The target is a class I SAM-dependent DNA methyltransferase from Gammaproteobacteria.

Target sequence: MPEKTWGDYAESWDSNDAAIDYAQHAFESLAPLLAAIDDGTARVLDFGCGTGLLTEKLSPRVGTIFALDPSEKMIAVLEAKQLANVETITSLLSPDLISTNARLHNRFDLIVASSALAFVPDYPHTVHLLASLLKDNGYLVQWDWLLEDGDTGPGFTEAELHTSFELAQLTDIQVTRPFSMQMEGTRLPVVMAVGINRR

Starting nanobody binder, numbered sequentially along its chain: EVQLVESGGGLVQPGGSLTLSCAASGFDISWYVMAWYRQAPGKKRELVAYIFGLVFKNYMKSVKGRFTISRDNAKNSVYLQMNSLRAEDTAVYYCAAHKFYSDDDYWGQGTLVTVSS

Co-folded model of the target and the binder:
Amino acid sequence: MPEKTWGDYAESWDSNDAAIDYAQHAFESLAPLLAAIDDGTARVLDFGCGTGLLTEKLSPRVGTIFALDPSEKMIAVLEAKQLANVETITSLLSPDLISTNARLHNRFDLIVASSALAFVPDYPHTVHLLASLLKDNGYLVQWDWLLEDGDTGPGFTEAELHTSFELAQLTDIQVTRPFSMQMEGTRLPVVMAVGINRR
Amino acid sequence: EVQLVESGGGLVQPGGSLTLSCAASGFDISWYVMAWYRQAPGKKRELVAYIFGLVFKNYMKSVKGRFTISRDNAKNSVYLQMNSLRAEDTAVYYCAAHKFYSDDDYWGQGTLVTVSS
Repeated sequence: MPEKTWGDYAESWDSNDAAIDYAQHAFESLAPLLAAIDDGTARVLDFGCGTGLLTEKLSPRVGTIFALDPSEKMIAVLEAKQLANVETITSLLSPDLISTNARLHNRFDLIVASSALAFVPDYPHTVHLLASLLKDNGYLVQWDWLLEDGDTGPGFTEAELHTSFELAQLTDIQVTRPFSMQMEGTRLPVVMAVGINRR
Repeated sequence: EVQLVESGGGLVQPGGSLTLSCAASGFDISWYVMAWYRQAPGKKRELVAYIFGLVFKNYMKSVKGRFTISRDNAKNSVYLQMNSLRAEDTAVYYCAAHKFYSDDDYWGQGTLVTVSS
């Protein structure tokens, strides 16, 4: 992804009411899981963090966040928020990045991917990589648009989410619909997948 | 073959309205950020508006409230409704498509909008 093209949109993303609402609802849907994680000490990866709308809501609740996004301009917006416990990684996720970046060697209690995984080139492979970064009993959480069978475009069916989390050897997989967004009188459901690394 | 084809440009008086259309072929616009850019003579190309996914739209400050970006997935097309046009809106308008996590970056050839009394 050329930095210049995606970066054009970064400057206005944080003022988008829908993006703000999405991040708030995603954060609220995390509440039961956050209560289950050791309070204030969790090591978190925010995959596809963008400008950090979700990152900034998580920051006061956890120990450290590593926020990963390939867009330099998106990351610059997040860095300007000056969140003391957030470290940024401007890169695509790849096996090479994992092997060479020490910050990714110490696995995570929680990995979140909010509206990011629909756009990766190889979704099942990316889920495998993320699962490999989890500590024992660590959680992977994904939010994306719900697709019905036969629909096309960015998003997932519940079955696709469940199957991919199973193939990544995550357990206790739960796929729910924690909230919907409104667009011109139409409800657009968001699907949430949670899986645990028990190995 | 990937193509973006703009249409709807023309000459219009200040205060008038114009609708630009962008028909995409060879790819599904729902996977892309779809955007309108414009370039006036002697000026840098500037982002006018974009639409990403199902709900996310943004506009440059000088056009907010006057211009509306929209899409029609059944027609694989994106539109820019331009109201209350001003002389400074005179430019060649380009449709563009950008895919997250990809080097795919598609541009139309542009359609001229002239706002003149």

All structures and outcomes here are computed predictions, and none has been confirmed by experiment.

## Round 1: Leu54Ala

Problem: What happens when Leu54Ala shortens a side chain in the binder's CDR2 loop?

Solution: The mutation is predicted to be neutral, so the starting design remains the running best. Alanine touches target Leu188 as leucine does, suggesting that the extra carbons add little.

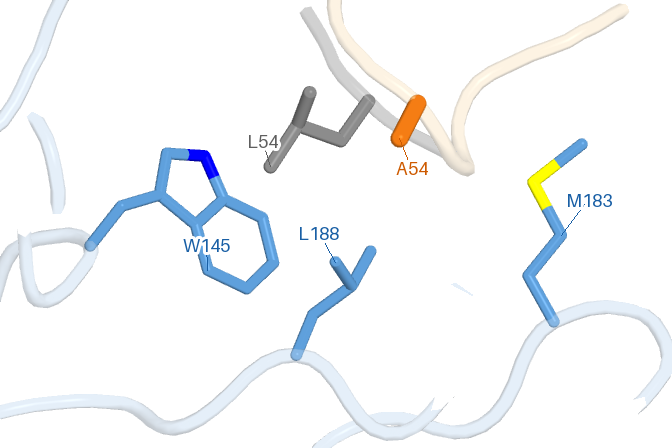
Leu54Ala near target Trp145, Met183 and Leu188, with the old side chain gray, the new one orange and target residues blue. These views use one predicted model apiece and draw its polar contacts as dashes; the discussion ignores those that don't recur across predictions.

## Round 2: Lys57Leu

Problem: Does removing a CDR2 charge with Lys57Leu matter?

Solution: Predicted affinity holds steady, and lysine stays. The hydrogen bond to target Asn16 uses the binder's backbone, so leucine makes it too.

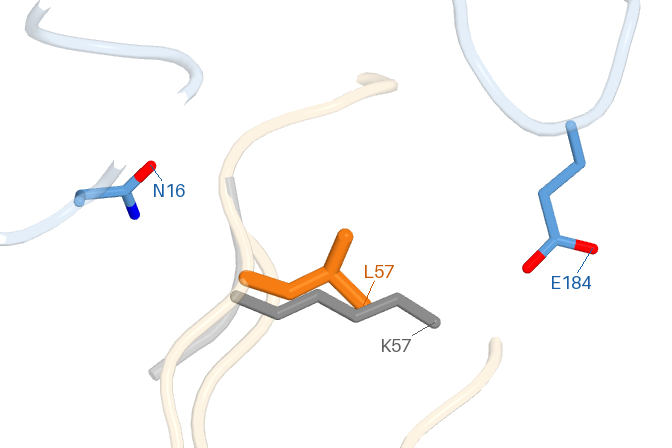
Lys57Leu beside target Asn16 and Glu184.

## Round 3: Tyr101Met

Problem: In CDR3, Tyr101Met trades an aromatic ring for a flexible chain. What follows?

Solution: Predicted affinity rises sharply, and Met101 joins the running best. Tyrosine lies against target Pro70, Leu92 and Phe119, while methionine reaches Phe47, Gly48, Pro70 and Ala116. Its slender, nonpolar chain probably fits this largely hydrophobic pocket better. Binder Tyr50 also gains a hydrogen bond to target Asn16.

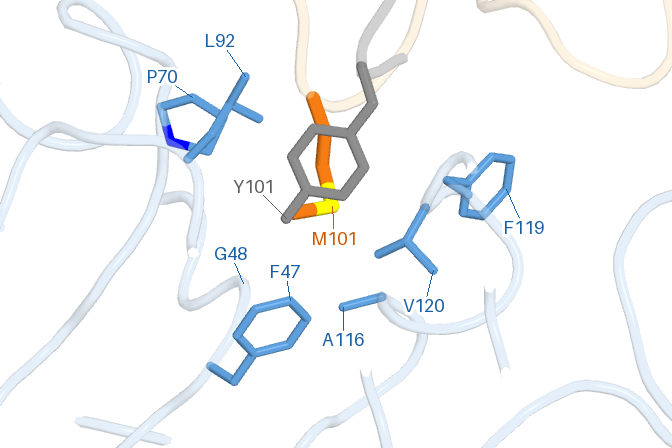
Tyr101Met among target Phe47, Gly48, Pro70, Leu92, Ala116 and Phe119.

## Round 4: Phe56Ile

Problem: How does Phe56Ile, a hydrophobic exchange in CDR2, fare?

Solution: Predicted binding is much weaker, so Phe56 stays. Its ring contacts target Trp13, Ala18, Ala19, Tyr22 and Trp145. Isoleucine keeps Trp13 and Ala19 and adds Asn16, but seems too small to span this aromatic patch.

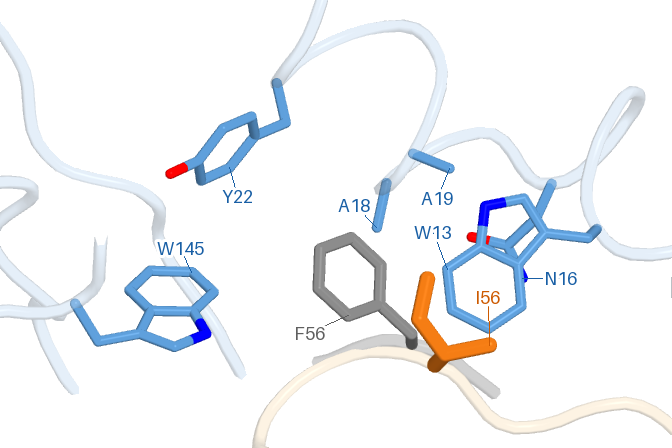
Phe56Ile with target Trp13, Asn16, Ala18, Ala19, Tyr22 and Trp145.

## Round 5: Asp105Glu

Problem: What does lengthening an acidic CDR3 side chain with Asp105Glu do?

Solution: It brings a large predicted loss and is discarded. Aspartate has no consistent target partner, whereas glutamate hydrogen-bonds to target Thr5. However, binder Met101 loses target Phe47 and Ala116, and binder Tyr50 its bond to target Asn16, which may outweigh the new contacts.

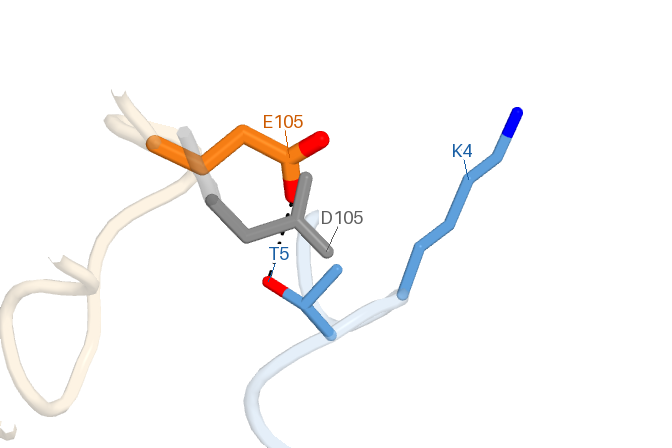
Asp105Glu near target Lys4 and Thr5.

## Round 6: Phe100Pro

Problem: Phe100Pro puts proline into CDR3. Which way does the prediction go?

Solution: The mutation is predicted to be beneficial and enters the running best. Both residues touch target Phe119, and binder Asp105 now meets target Trp6 and hydrogen-bonds to it. Proline restricts the backbone, so it may favor a loop shape that suits this surface.

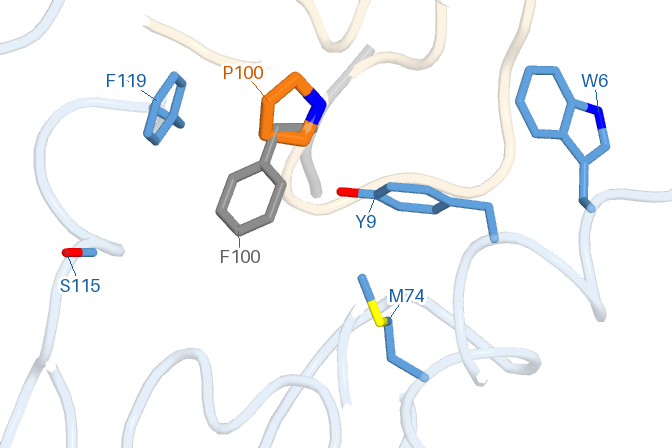
Phe100Pro with target Trp6, Tyr9 and Phe119.

## Round 7: Met101Arg

Problem: What if Met101Arg adds a positive charge to CDR3?

Solution: Predicted affinity falls steeply, and methionine is retained. Arginine forms a salt bridge with target Asp69 and keeps Pro70, but gives up Phe47, Gly48, Ala116 and Phe119. The charge pair apparently cannot repay the lost packing.

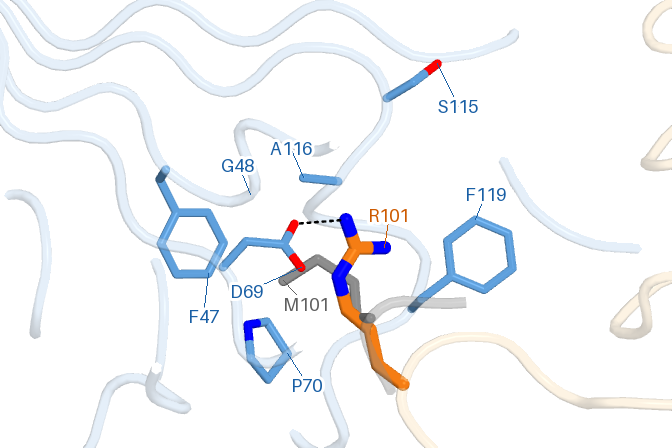
Met101Arg among target Phe47, Asp69, Pro70, Ala116 and Phe119.

## Round 8: Pro100Arg

Problem: How does the same charge behave one position earlier, with Pro100Arg?

Solution: It is predicted to impair binding greatly, so proline stays. Contact with target Phe119 gives way to a salt bridge with Asp69 and a hydrogen bond to the Gly48 backbone. Losing proline's rigidity and stripping water from the charges may cost more than these bonds return.

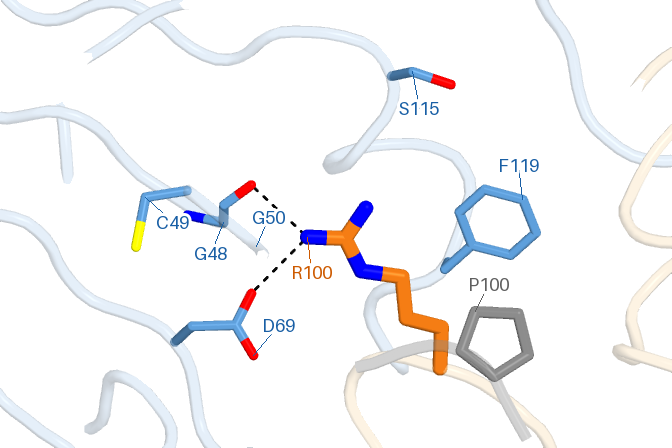
Pro100Arg near target Gly48, Asp69 and Phe119.

## Round 9: Val55Phe

Problem: Val55Phe enlarges a hydrophobic CDR2 residue. What is the effect?

Solution: The mutation is predicted to be strongly deleterious and is dropped. Phenylalanine keeps valine's target partners, Trp145, Met181, Met183 and Leu188, and adds Gln182. Yet binder Tyr50 loses target Trp13 and Asn16, so the bulk may displace the rest of the loop.

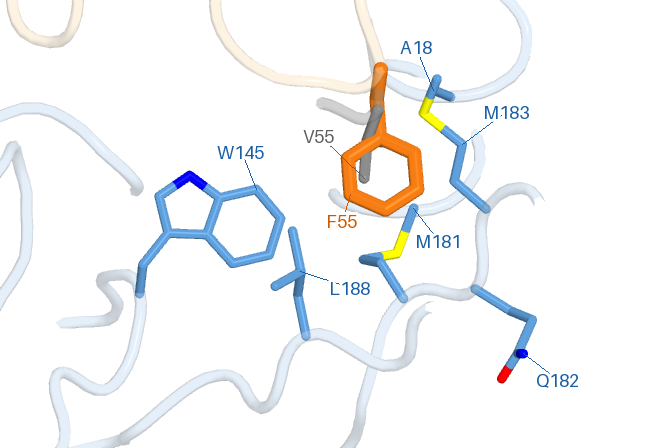
Val55Phe against target Trp145, Met181, Gln182, Met183 and Leu188.

## Round 10: Phe52Pro

Problem: What does proline do in CDR2, with Phe52Pro?

Solution: Predicted binding is far weaker, leaving the running best unchanged. Phenylalanine bridges target Trp13 and Phe119, while proline reaches only Trp13. Binder framework contacts with target Thr5 and Asp8 also disappear, hinting at a wider shift.

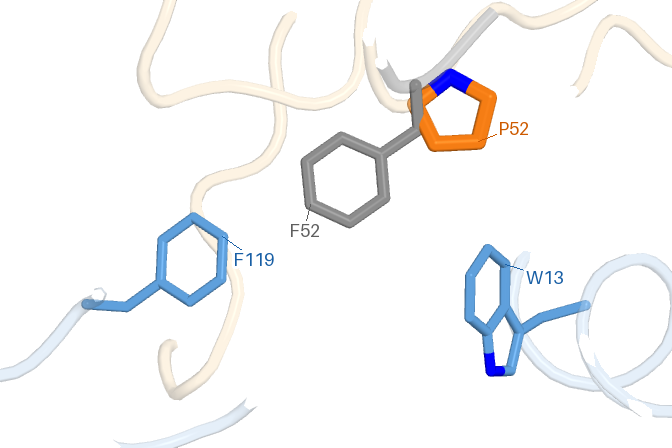
Phe52Pro beside target Trp13 and Phe119.

## Round 11: Pro100Met

Problem: Pro100Met makes this CDR3 position flexible but keeps it nonpolar. What results?

Solution: The result is a large predicted loss, and Pro100 remains. Methionine keeps target Phe119 and adds Trp6, but binder Trp31 loses target Phe119 and binder Tyr50 its bond to target Asn16. With phenylalanine, arginine and methionine all trailing proline, backbone shape likely matters more here than reach.

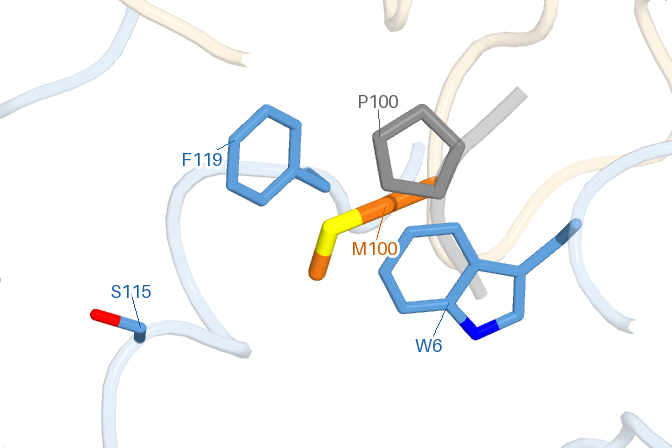
Pro100Met with target Trp6, Ser115 and Phe119.

## Round 12: Met101Phe

Problem: How does Met101Phe, a ring without the original tyrosine's hydroxyl, compare?

Solution: Predicted affinity falls a long way, so methionine stays. Phenylalanine touches target Pro70, Phe119 and Val120 but, like tyrosine, misses Phe47, Gly48 and Ala116. The pocket seems to select for shape as well as hydrophobicity.

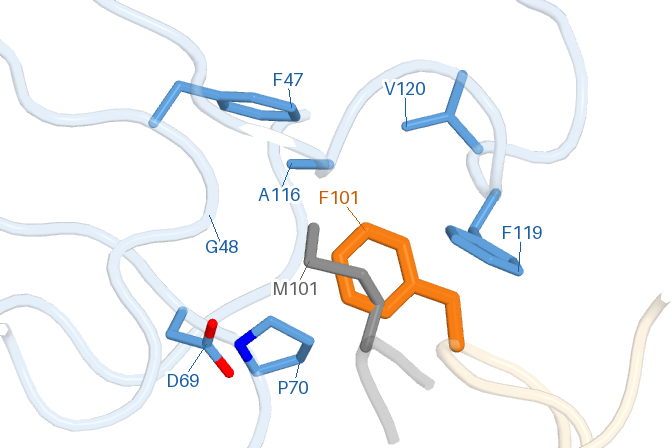
Met101Phe among target Phe47, Gly48, Pro70, Ala116, Phe119 and Val120.

## Round 13: Trp31His

Problem: In CDR1, Trp31His introduces a smaller, more polar ring. What happens?

Solution: It is predicted to impair binding severely and is set aside. Tryptophan covers target Phe119, Gly153 and Pro154. Histidine touches only Gly153, probably because it offers too little nonpolar surface.

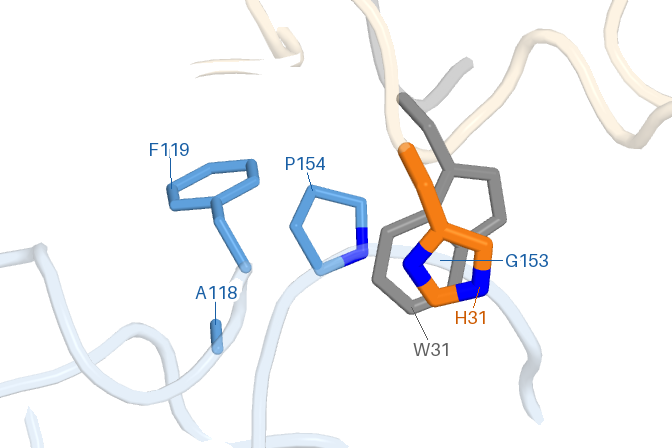
Trp31His near target Phe119, Gly153 and Pro154.

## Round 14: Trp31Tyr

Problem: What about a phenol ring at that position, with Trp31Tyr?

Solution: Predicted binding is stronger, and the running best takes on Tyr31. Tyrosine preserves the packing against target Phe119, Gly153 and Pro154 and adds a hydrogen bond to the Gly153 backbone, the likely source of the gain.

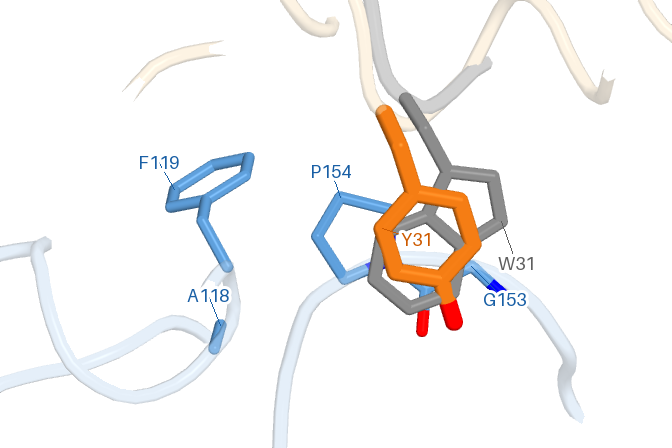
Trp31Tyr near target Phe119, Gly153 and Pro154.

## Round 15: Lys57Ile

Problem: Lys57Ile places a branched, uncharged residue in CDR2. Does anything change?

Solution: The mutation is predicted to be neutral, and lysine is kept. By now lysine touches target Met183 and forms a salt bridge with Glu184. Isoleucine loses both but retains the backbone hydrogen bond to target Asn16, suggesting that those side-chain contacts are dispensable.

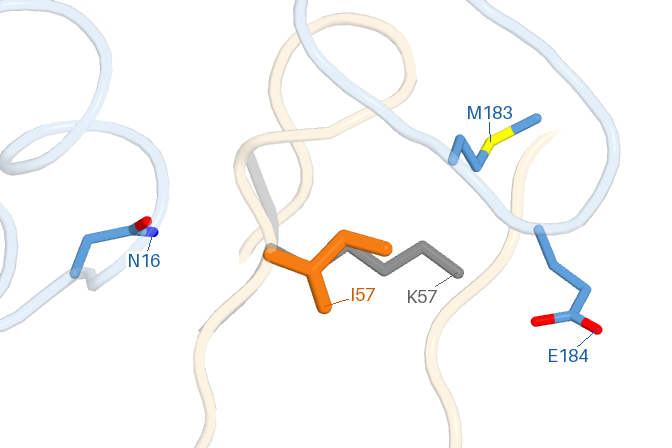
Lys57Ile beside target Asn16, Met183 and Glu184.

## Round 16: Tyr31Arg

Problem: What comes of swapping the CDR1 ring for a long, charged chain with Tyr31Arg?

Solution: Predicted affinity falls sharply, so Tyr31 stays. Arginine hydrogen-bonds to the backbone of target Ala118 but abandons Phe119, Gly153 and Pro154. A hydrogen bond without the ring's packing appears insufficient.

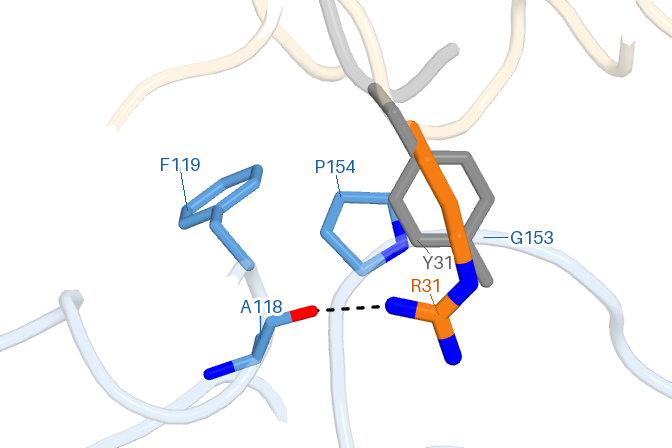
Tyr31Arg with target Ala118, Phe119, Gly153 and Pro154.

## Round 17: Tyr50Leu

Problem: Tyr50Leu makes a CDR2 aromatic residue aliphatic. How does it fare?

Solution: It is predicted to be highly deleterious and is not adopted. Leucine still rests on target Tyr9, but its side chain cannot hydrogen-bond to Asn16. Binder Phe56 also loses target Tyr22, and both changes may contribute.

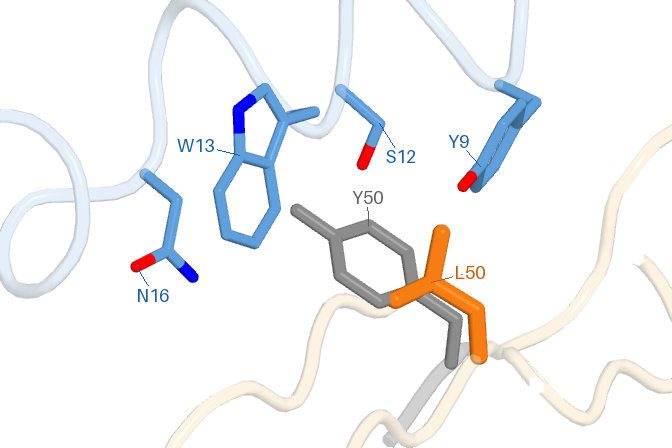
Tyr50Leu among target Tyr9, Ser12, Trp13 and Asn16.

## The final design

The overall best carries Trp31Tyr, Phe100Pro and Tyr101Met. Its predicted binding is far stronger than the starting design's, and its interface is modelled with confidence.

Final sequence: EVQLVESGGGLVQPGGSLTLSCAASGFDISYYVMAWYRQAPGKKRELVAYIFGLVFKNYMKSVKGRFTISRDNAKNSVYLQMNSLRAEDTAVYYCAAHKPMSDDDYWGQGTLVTVSS

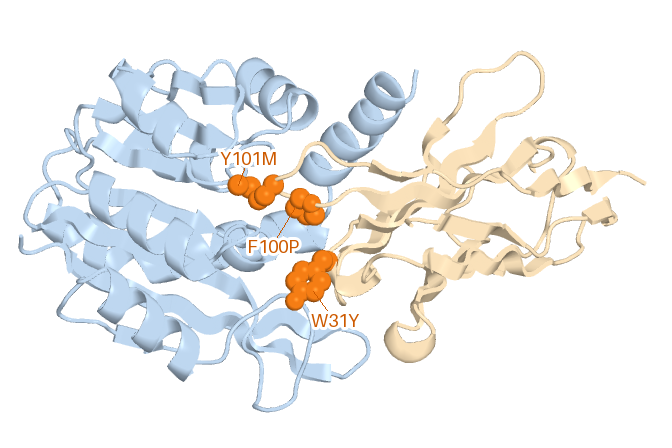
The final complex, with the target pale blue, the binder pale orange and side chains that differ from the start as orange spheres.

## What this target wants

The predictions favor closely fitted nonpolar packing around target Phe119. In the binder's CDR3, that means proline at 100 and a slender methionine at 101, reaching target Phe47 and Ala116. Binder position 31 does best with tyrosine, which both packs and hydrogen-bonds. In CDR2, the predictions favor aromatic Phe52 and Phe56 against target Trp13, compact Val55, and Tyr50 with its bond to target Asn16. Binder positions 54 and 57 tolerate the mutations tried.

They disfavor arginine at binder positions 31, 100 and 101, the aromatic rings tried at 55, 100 and 101, histidine at 31, methionine at 100, glutamate at 105, and removing the CDR2 aromatics. A new polar bond accompanies a predicted gain where the packing is kept or refitted, and a predicted loss where packing is sacrificed for it.